# Fitting a minibinder to a DUF5071 protein

A tyrosine stands on a helix of the target, its ring among hydrophobic neighbours and its hydroxyl able to form hydrogen bonds. The target is a DUF5071 domain-containing protein from the Rhizobium/Agrobacterium group, and its designed partner is an 82-residue minibinder.

Target sequence: MSELVSFDGDEMRLPEDKFDLDAVAQLAAAGFPAIAPVLDDLVVWVADGNWPVATPVADLLVSTGTGAIPALRQVLQGSDAIHQYFMLLLVANRLPPDTAAALRGDLERLATKPTTDQIREGVSELAENILQKRGN

Starting binder: DREREEEIEKEDHKLFFKLIKALNKVLNVDEGDVSEEMFEEFYDSLKEYQEFLKKNGVEPQNPDLYLEIVKAVPEVIEKALQ

Co-folded model of the target and the binder:
């Protein structure tokens, strides 16, 4: 079921499913900061990079610069390691250096204090790789 | 056939994730540091995903990302030969 976060939901709608490219295109046309209220709800669509909406949602998140950082943190501090893997790969890894610096604490935690799931799904290794490429 | 479509979706997700992880491992090491195991994991996961697509008569759900994976094959081969 699509979430209608509805104070302006009639004017900005969230994707109804993984194929709803039109909703993503409308959000991209509105742009940041207009889409700021829905960024926390958009990150779920990067949970599987294989979804048709995943690439354009990831592109949109990257385009907001620092605007996406709170939503990214929420995913990285959560419990879904596969979602975290795709969020790191498709979004965090593509942020400008000064924007990515805001995630350094989260990346360091993932790399050095991972859960069992984060090790198994490759999140710890990916976080370390991101830190090494940016720290050098 | 809804049940068959759900099974295809689950397998697509599983195989795609496996492929993406294997590719990313190769791309994140320096030339000469690609182990035979890393290369074989990538090669096998790519072949398995392509066979899955062909067997089920389906296309990649995210064709842009799939194209980037395929475009990376020459780079992976070159790294493995170092």
């Amino acid at each position: 079921m699509s979430e209608l976060v509805s104070f302006d939901g009639d004017e900005m709608r969230l994707p109804e499913d993984k194929f709803d490219l039109d909703a993503v295109a409308q959000l991209a046309a509105a742009g940041f900061p207009a889409i700021a209220p829905v960024l926390d709800d958009l990150v779920v669509w990067v949970a599987d990079g294989n979804w048709p909406v995943a690439t354009p949602v990831a592109d949109l998140l990257v385009s907001t610069g620092t605007g996406a950082i709170p939503a990214l943190r929420q995913v990285l501090q959560g419990s879904d390691a596969i979602h975290q893997y795709f969020m790191l790969l498709l979004v965090a890894n593509r942020l400008p250096p000064d924007t990515a610096a805001a995630l350094r604490g989260d990346l360091e935690r993932l790399a050095t204090k991972p859960t069992t799931d984060q090790i198994r799904e490759g999140v710890s290794e990916l976080a370390e790789n991101i830190l090494q490429k940016r720290g050098n | 056939d809804r049940e068959r479509e759900e099974e295809i979706e689950k397998e697509d997700h599983k195989l795609f994730f496996k492929l993406i992880k294997a590719l990313n491992k190769v791309l994140n090491v320096d030339e000469g540091d690609v182990s035979e195991e890393m290369f074989e994991e990538f090669y096998d996961s790519l072949k398995e995903y392509q066979e899955f697509l062909k067997k089920n008569g389906v296309e990649p759900q995210n064709p842009d990302l799939y194209l980037e994976i395929v475009k990376a094959v020459p780079e992976v081969i070159e790294k493995a030969l170092q």

Every structure and binding outcome here is computed, with no experimental measurement behind it. Each mutant is made from the current lead, the best design so far, and compared with it.

## K21F and L27P

On binder helix 1, Lys21 lies against target Tyr85 and forms a salt bridge with Glu121, while Leu27 grazes target Lys133. Suppose someone swaps in K21F and L27P: is that an upgrade for binding?

Prediction: No, a large downgrade. No reliable bound arrangement emerges. Proline may disrupt the helix, and phenylalanine cannot keep the salt bridge.

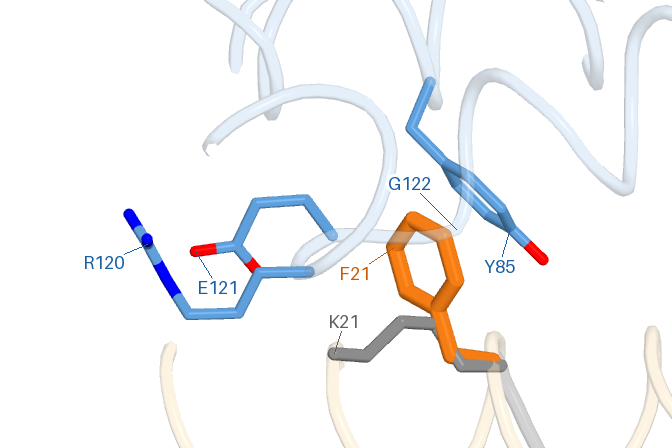
K21F overlaid on the earlier pose near target Tyr85 and Glu121, with the old side chain gray, the new one orange and target residues blue. Dashes in these pictures mark polar contacts in a single prediction; the text follows the consensus of the predictions, so the two can differ.

## E9S and N28L

Also on helix 1, Glu9 pairs with target Lys18, while Asn28 touches target Asn129 and hydrogen-bonds to Lys133. Would one anticipate weaker binding with E9S and N28L?

Prediction: Yes, weaker binding is anticipated. Ser9 hydrogen-bonds to Lys18, and Leu28 keeps only Asn129. The lost polar interactions may outweigh new packing elsewhere, on target Leu89 and Gly49.

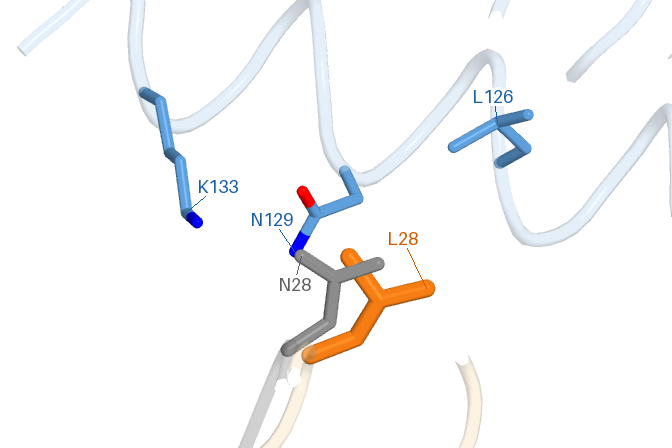
N28L beside target Leu126, Asn129 and Lys133.

## N28A

What does N28A alone do to affinity, removing the binder amide that meets target Asn129 and Lys133?

Prediction: It leaves affinity about the same, and the lead stays. Ala28 only brushes Asn129, so the Lys133 bond looks dispensable. The previous loss probably comes from Ser9 or from leucine's bulk.

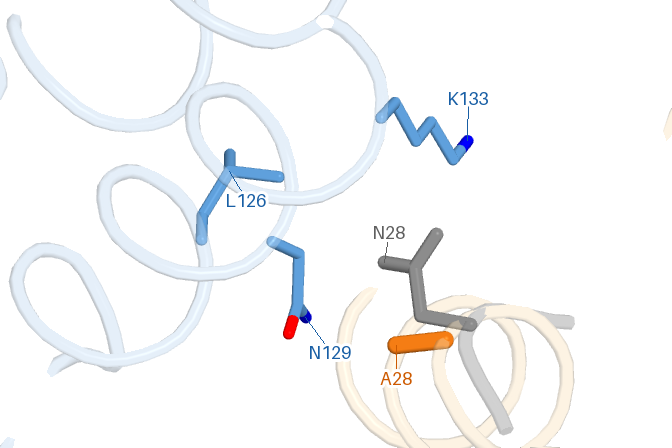
N28A beside target Leu126, Asn129 and Lys133.

## K21F, K25F and N62S

Binder Lys21 meets target Tyr85 and Glu121, and Lys25 skims target Glu125. From a binder loop, Asn62 hydrogen-bonds to target Thr55 and the backbones of Gly49 and Asn50. Would K21F, K25F and N62S be an upgrade?

Prediction: No, a steep downgrade. The binder finds no dependable placement. Serine may be too short for asparagine's bonds, though either phenylalanine could share the blame.

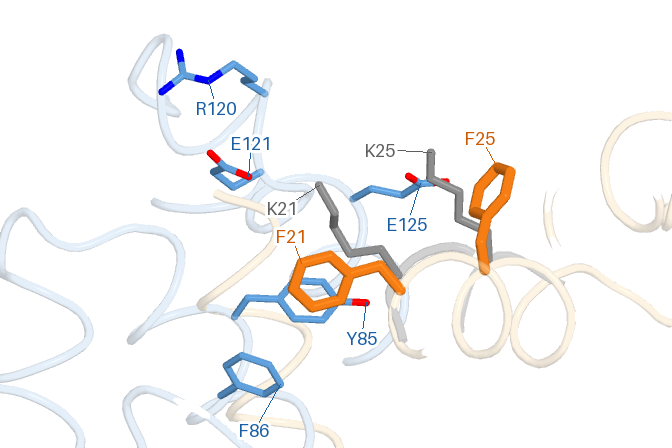
K21F and K25F overlaid on the earlier pose near target Tyr85, Glu121 and Glu125.

## E9Q, D12H and F16T

Along binder helix 1, Glu9 pairs with target Lys18, Asp12 bonds to target Asn50, and Phe16 covers target Gly49, Asn50 and Phe86. Should E9Q, D12H and F16T weaken binding?

Prediction: Yes, weaker binding is expected. Gln9 hydrogen-bonds to Lys18, which loses its bond to binder Gln61. His12 hardly reaches Asn50, and Thr16 touches only Asn50. Lost charge pairing and thinner packing may both matter.

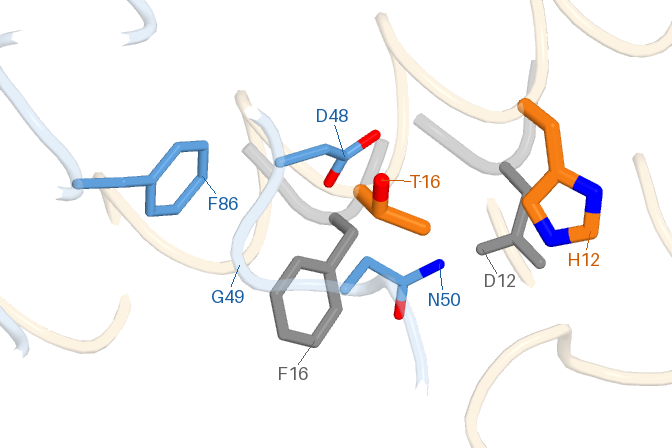
F16T and D12H near target Gly49, Asn50 and Phe86.

## F16L and Y49I

Binder Phe16 rests on target Gly49, Asn50 and Phe86, while Tyr49, on binder helix 2, grazes Asn50. Excuse the basic question, but what do F16L and Y49I do to affinity?

Prediction: They reduce it sharply. No convincing complex forms. A flat ring may suit the target's glycine-bearing loop, or Tyr49 may support the binder's fold.

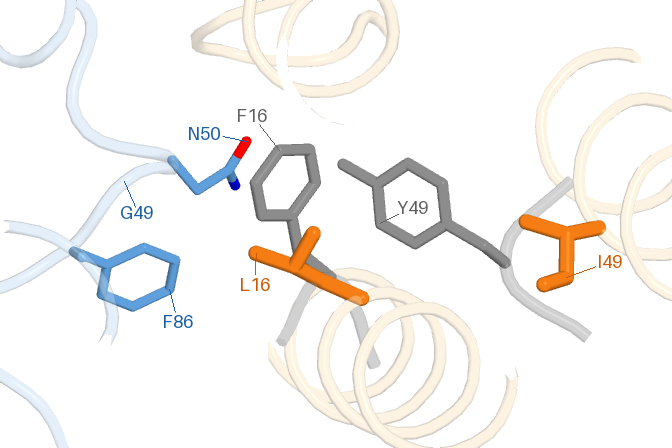
F16L and Y49I near target Gly49, Asn50 and Phe86.

## D12E, K21Y and Y49H

Binder Asp12 bonds to target Asn50, which binder Tyr49 brushes, and Lys21 engages target Tyr85 and Glu121. Suppose D12E, K21Y and Y49H go in: does binding improve?

Prediction: No, it falls greatly. Glu12 keeps the Asn50 bond, His49 has no lasting contact, and Tyr21 merely leans on Glu121. Losing the salt bridge and Tyr85 packing is one possible cause.

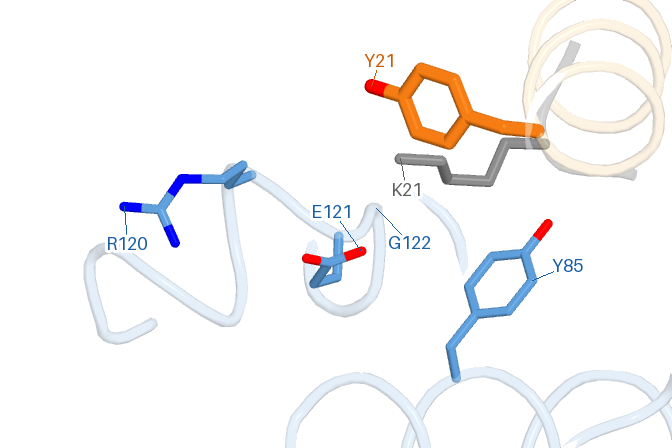
K21Y near target Tyr85 and Glu121.

## F17D

Phe17, on binder helix 1, nestles among target Ile82, Tyr85, Phe86 and Glu121. Would one expect the F17D mutant to bind less well?

Prediction: Yes, far less well. The model cannot place it with confidence. A carboxylate is probably costly to bury in this hydrophobic patch, especially beside negatively charged Glu121.

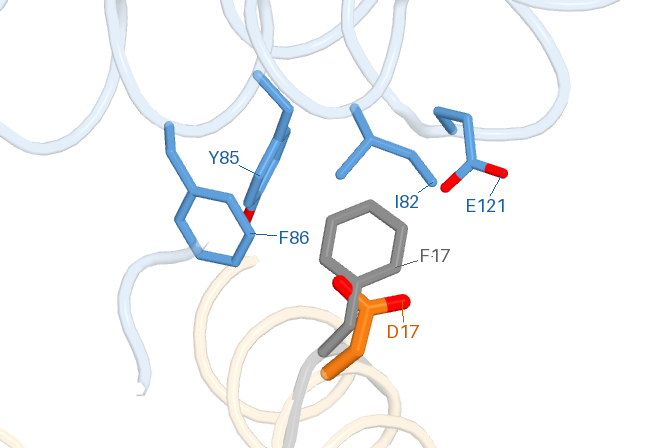
F17D among target Ile82, Tyr85, Phe86 and Glu121.

## Q61R and L65E

Binder loop residue Gln61 bonds to target Lys18 and touches Asn50 and Pro52. Leu65, on binder helix 3, skims target Gly49. What do Q61R and L65E do to affinity?

Prediction: They lower it greatly. Arg61 only grazes target Phe19, Asn50 and Pro52, and Glu65 just reaches target Thr55. Arginine loses the Lys18 bond and may be repelled by that lysine, while glutamate may fit leucine's place poorly.

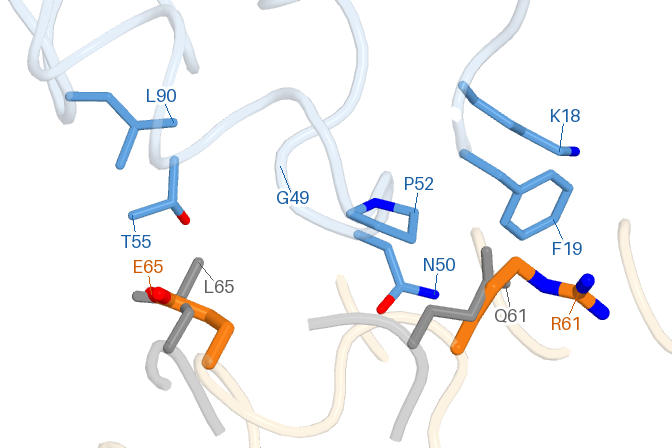
Q61R and L65E near target Lys18, Asn50, Pro52 and Thr55.

## E9D and K21Q

Binder Glu9 and Lys21 form salt bridges with target Lys18 and Glu121, respectively. Would swapping in E9D and K21Q be an upgrade?

Prediction: Yes, an upgrade, and this becomes the current lead. Asp9 keeps its bridge, while Gln21 retains Tyr85 packing and bonds to the Glu121 backbone. Binder Ile20 gains contact with target Leu89, and binder Leu65 with target Gly49 and Leu90. The shorter side chains may allow a closer fit, though neither swap is tested alone.

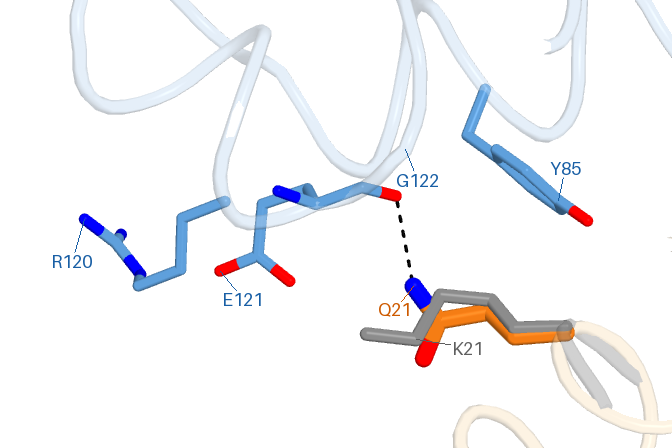
K21Q near target Tyr85 and Glu121.

## I20M and N28Y

On binder helix 1, Ile20 now presses against target Phe86 and Leu89, and Asn28 against target Asn129. Would one anticipate weaker binding from I20M and N28Y?

Prediction: Yes, weaker. Tyr28 bonds to target Asn93 and touches Leu126, Asn129 and Lys133, but Met20 loses Phe86. Extra contacts at the edge may not repay lost central packing.

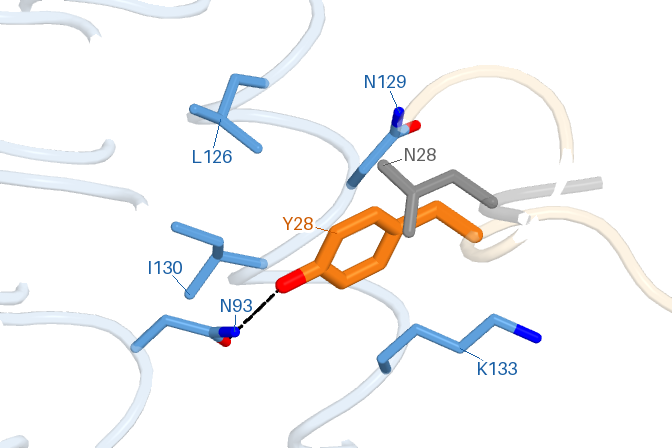
N28Y near target Asn93, Leu126, Asn129 and Lys133.

## F17L

Binder Phe17 still contacts target Ile82, Tyr85, Phe86 and Glu121. What does F17L do to affinity?

Prediction: It raises affinity, giving a new lead. Leu17 touches just Ile82 and Phe86, and binder Gln21 gains a hydrogen bond to Glu121. Set beside F17D, this suggests that the position needs hydrophobicity more than a ring.

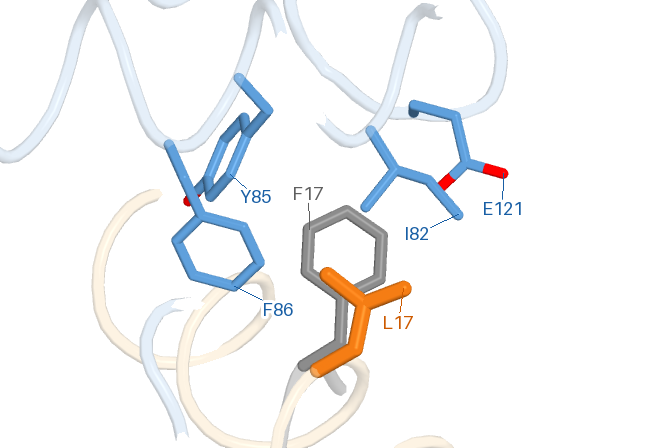
F17L among target Ile82, Tyr85, Phe86 and Glu121.

## D12N, I20N and Y49F

Binder Asp12 bonds to target Asn50, binder Tyr49 brushes it, and Ile20 sits on target Phe86 and Leu89. Suppose someone tries D12N, I20N and Y49F: is that an upgrade?

Prediction: No, a major downgrade. Asn12 preserves its bond, Phe49 makes no stable contact, and Asn20 leaves Phe86 and Leu89 for target Tyr85. Uncovering that hydrophobic surface is a plausible cause.

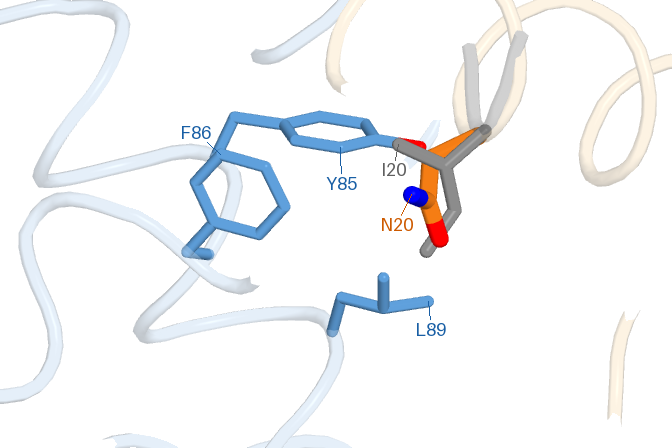
I20N near target Tyr85, Phe86 and Leu89.

## H13S, L17F and N24V

On binder helix 1, His13 touches and bonds to target Asp48, Leu17 meets target Ile82 and Phe86, and Asn24 grazes target Tyr85 and Leu89. Should one expect weaker binding with H13S, L17F and N24V?

Prediction: No, better binding is expected, and this becomes the current lead. Ser13 keeps the Asp48 bond, Phe17 regains Tyr85 and Glu121, and Val24 settles against Leu89. Binder Asn28 gains a bond to target Lys133, while Gln21 loses its added Glu121 bond. Since leucine beat phenylalanine earlier, the gain may come from compact Ser13, hydrophobic Val24 or the combination.

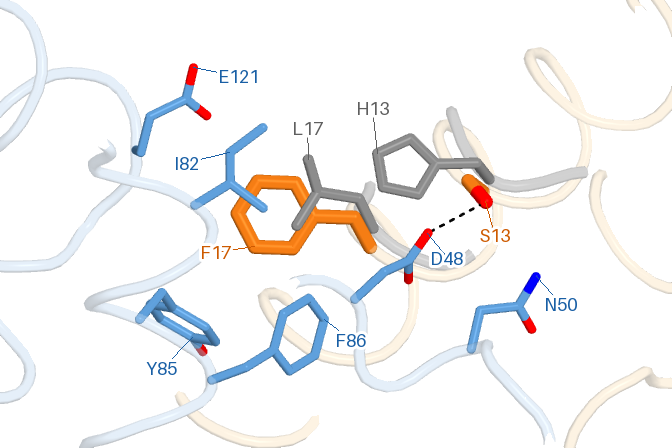
L17F and H13S near target Asp48, Ile82, Tyr85 and Phe86.

## F17Y, Q61F and N62E

Binder Phe17 occupies the patch around target Phe86, Gln61 bonds to target Lys18, and Asn62 to target Gly49 and Thr55. What happens to affinity with F17Y, Q61F and N62E?

Prediction: It drops steeply. No trustworthy pose remains to explain why. Removing the loop's amides or burying a hydroxyl could each be costly.

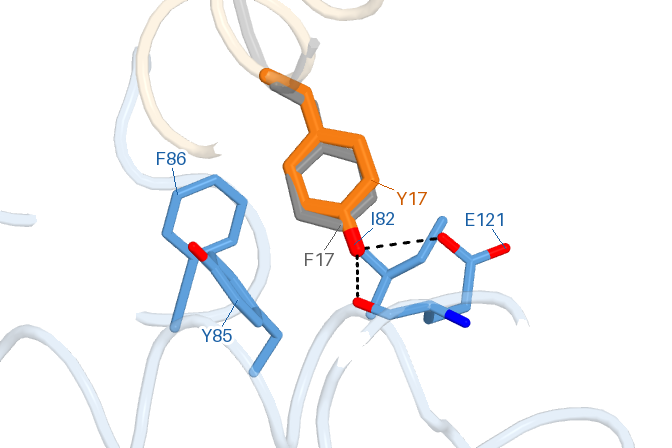
F17Y among target Ile82, Tyr85, Phe86 and Glu121.

## D9Y and K25N

Binder Asp9 pairs with target Lys18, and Lys25 lightly contacts target Glu125. Would D9Y with K25N be an upgrade?

Prediction: No, a large downgrade. The binder's placement becomes uncertain. Trading a salt bridge for a bulky ring is a likely cause, although Asn25 may also weaken the helix.

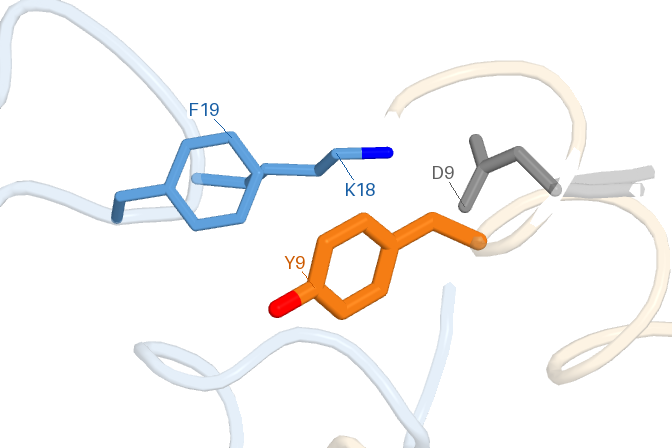
D9Y near target Lys18 and Phe19.

## What this target wants

The best design carries E9D, H13S, K21Q and N24V, with Phe17 restored. It is predicted to bind far better than the start, through a confidently modelled interface.

Final binder: DREREEEIDKEDSKLFFKLIQALVKVLNVDEGDVSEEMFEEFYDSLKEYQEFLKKNGVEPQNPDLYLEIVKAVPEVIEKALQ

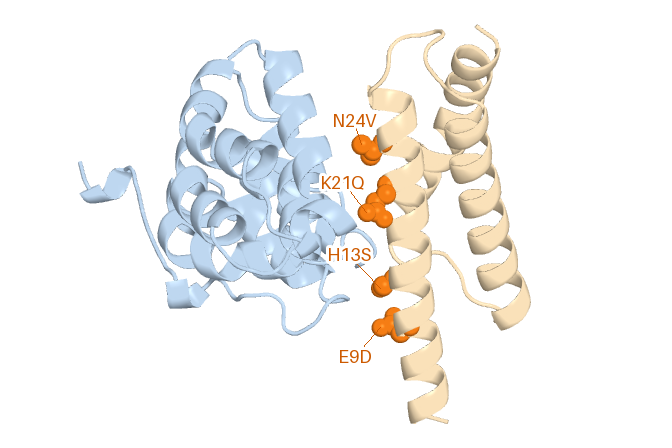
The final complex, with the target pale blue, the binder pale orange and side chains that differ from the start as orange spheres.

The predictions favor a hydrophobic stripe along binder helix 1: phenylalanine at 16 against target Gly49 and Asn50, then phenylalanine or leucine at 17, isoleucine at 20 and valine at 24 across target Ile82, Tyr85, Phe86 and Leu89.

Around that stripe, they favor compact polar residues: Asp9 for target Lys18, Asp12 for target Asn50, Ser13 for target Asp48, and Gln21 for the target's Glu121 backbone. They also favor keeping the binder's loop amides, Gln61 and Asn62, and nearby Leu65, whereas position 28 tolerates alanine.

The clearest thing to avoid is aspartate at binder position 17. Mutants with a neutral residue at 9, a smaller one at 16, a polar one at 20, a ring at 21, proline at 27 or a replacement for Tyr49 are also predicted to bind less well, though each of those warnings rests on swaps made in combination.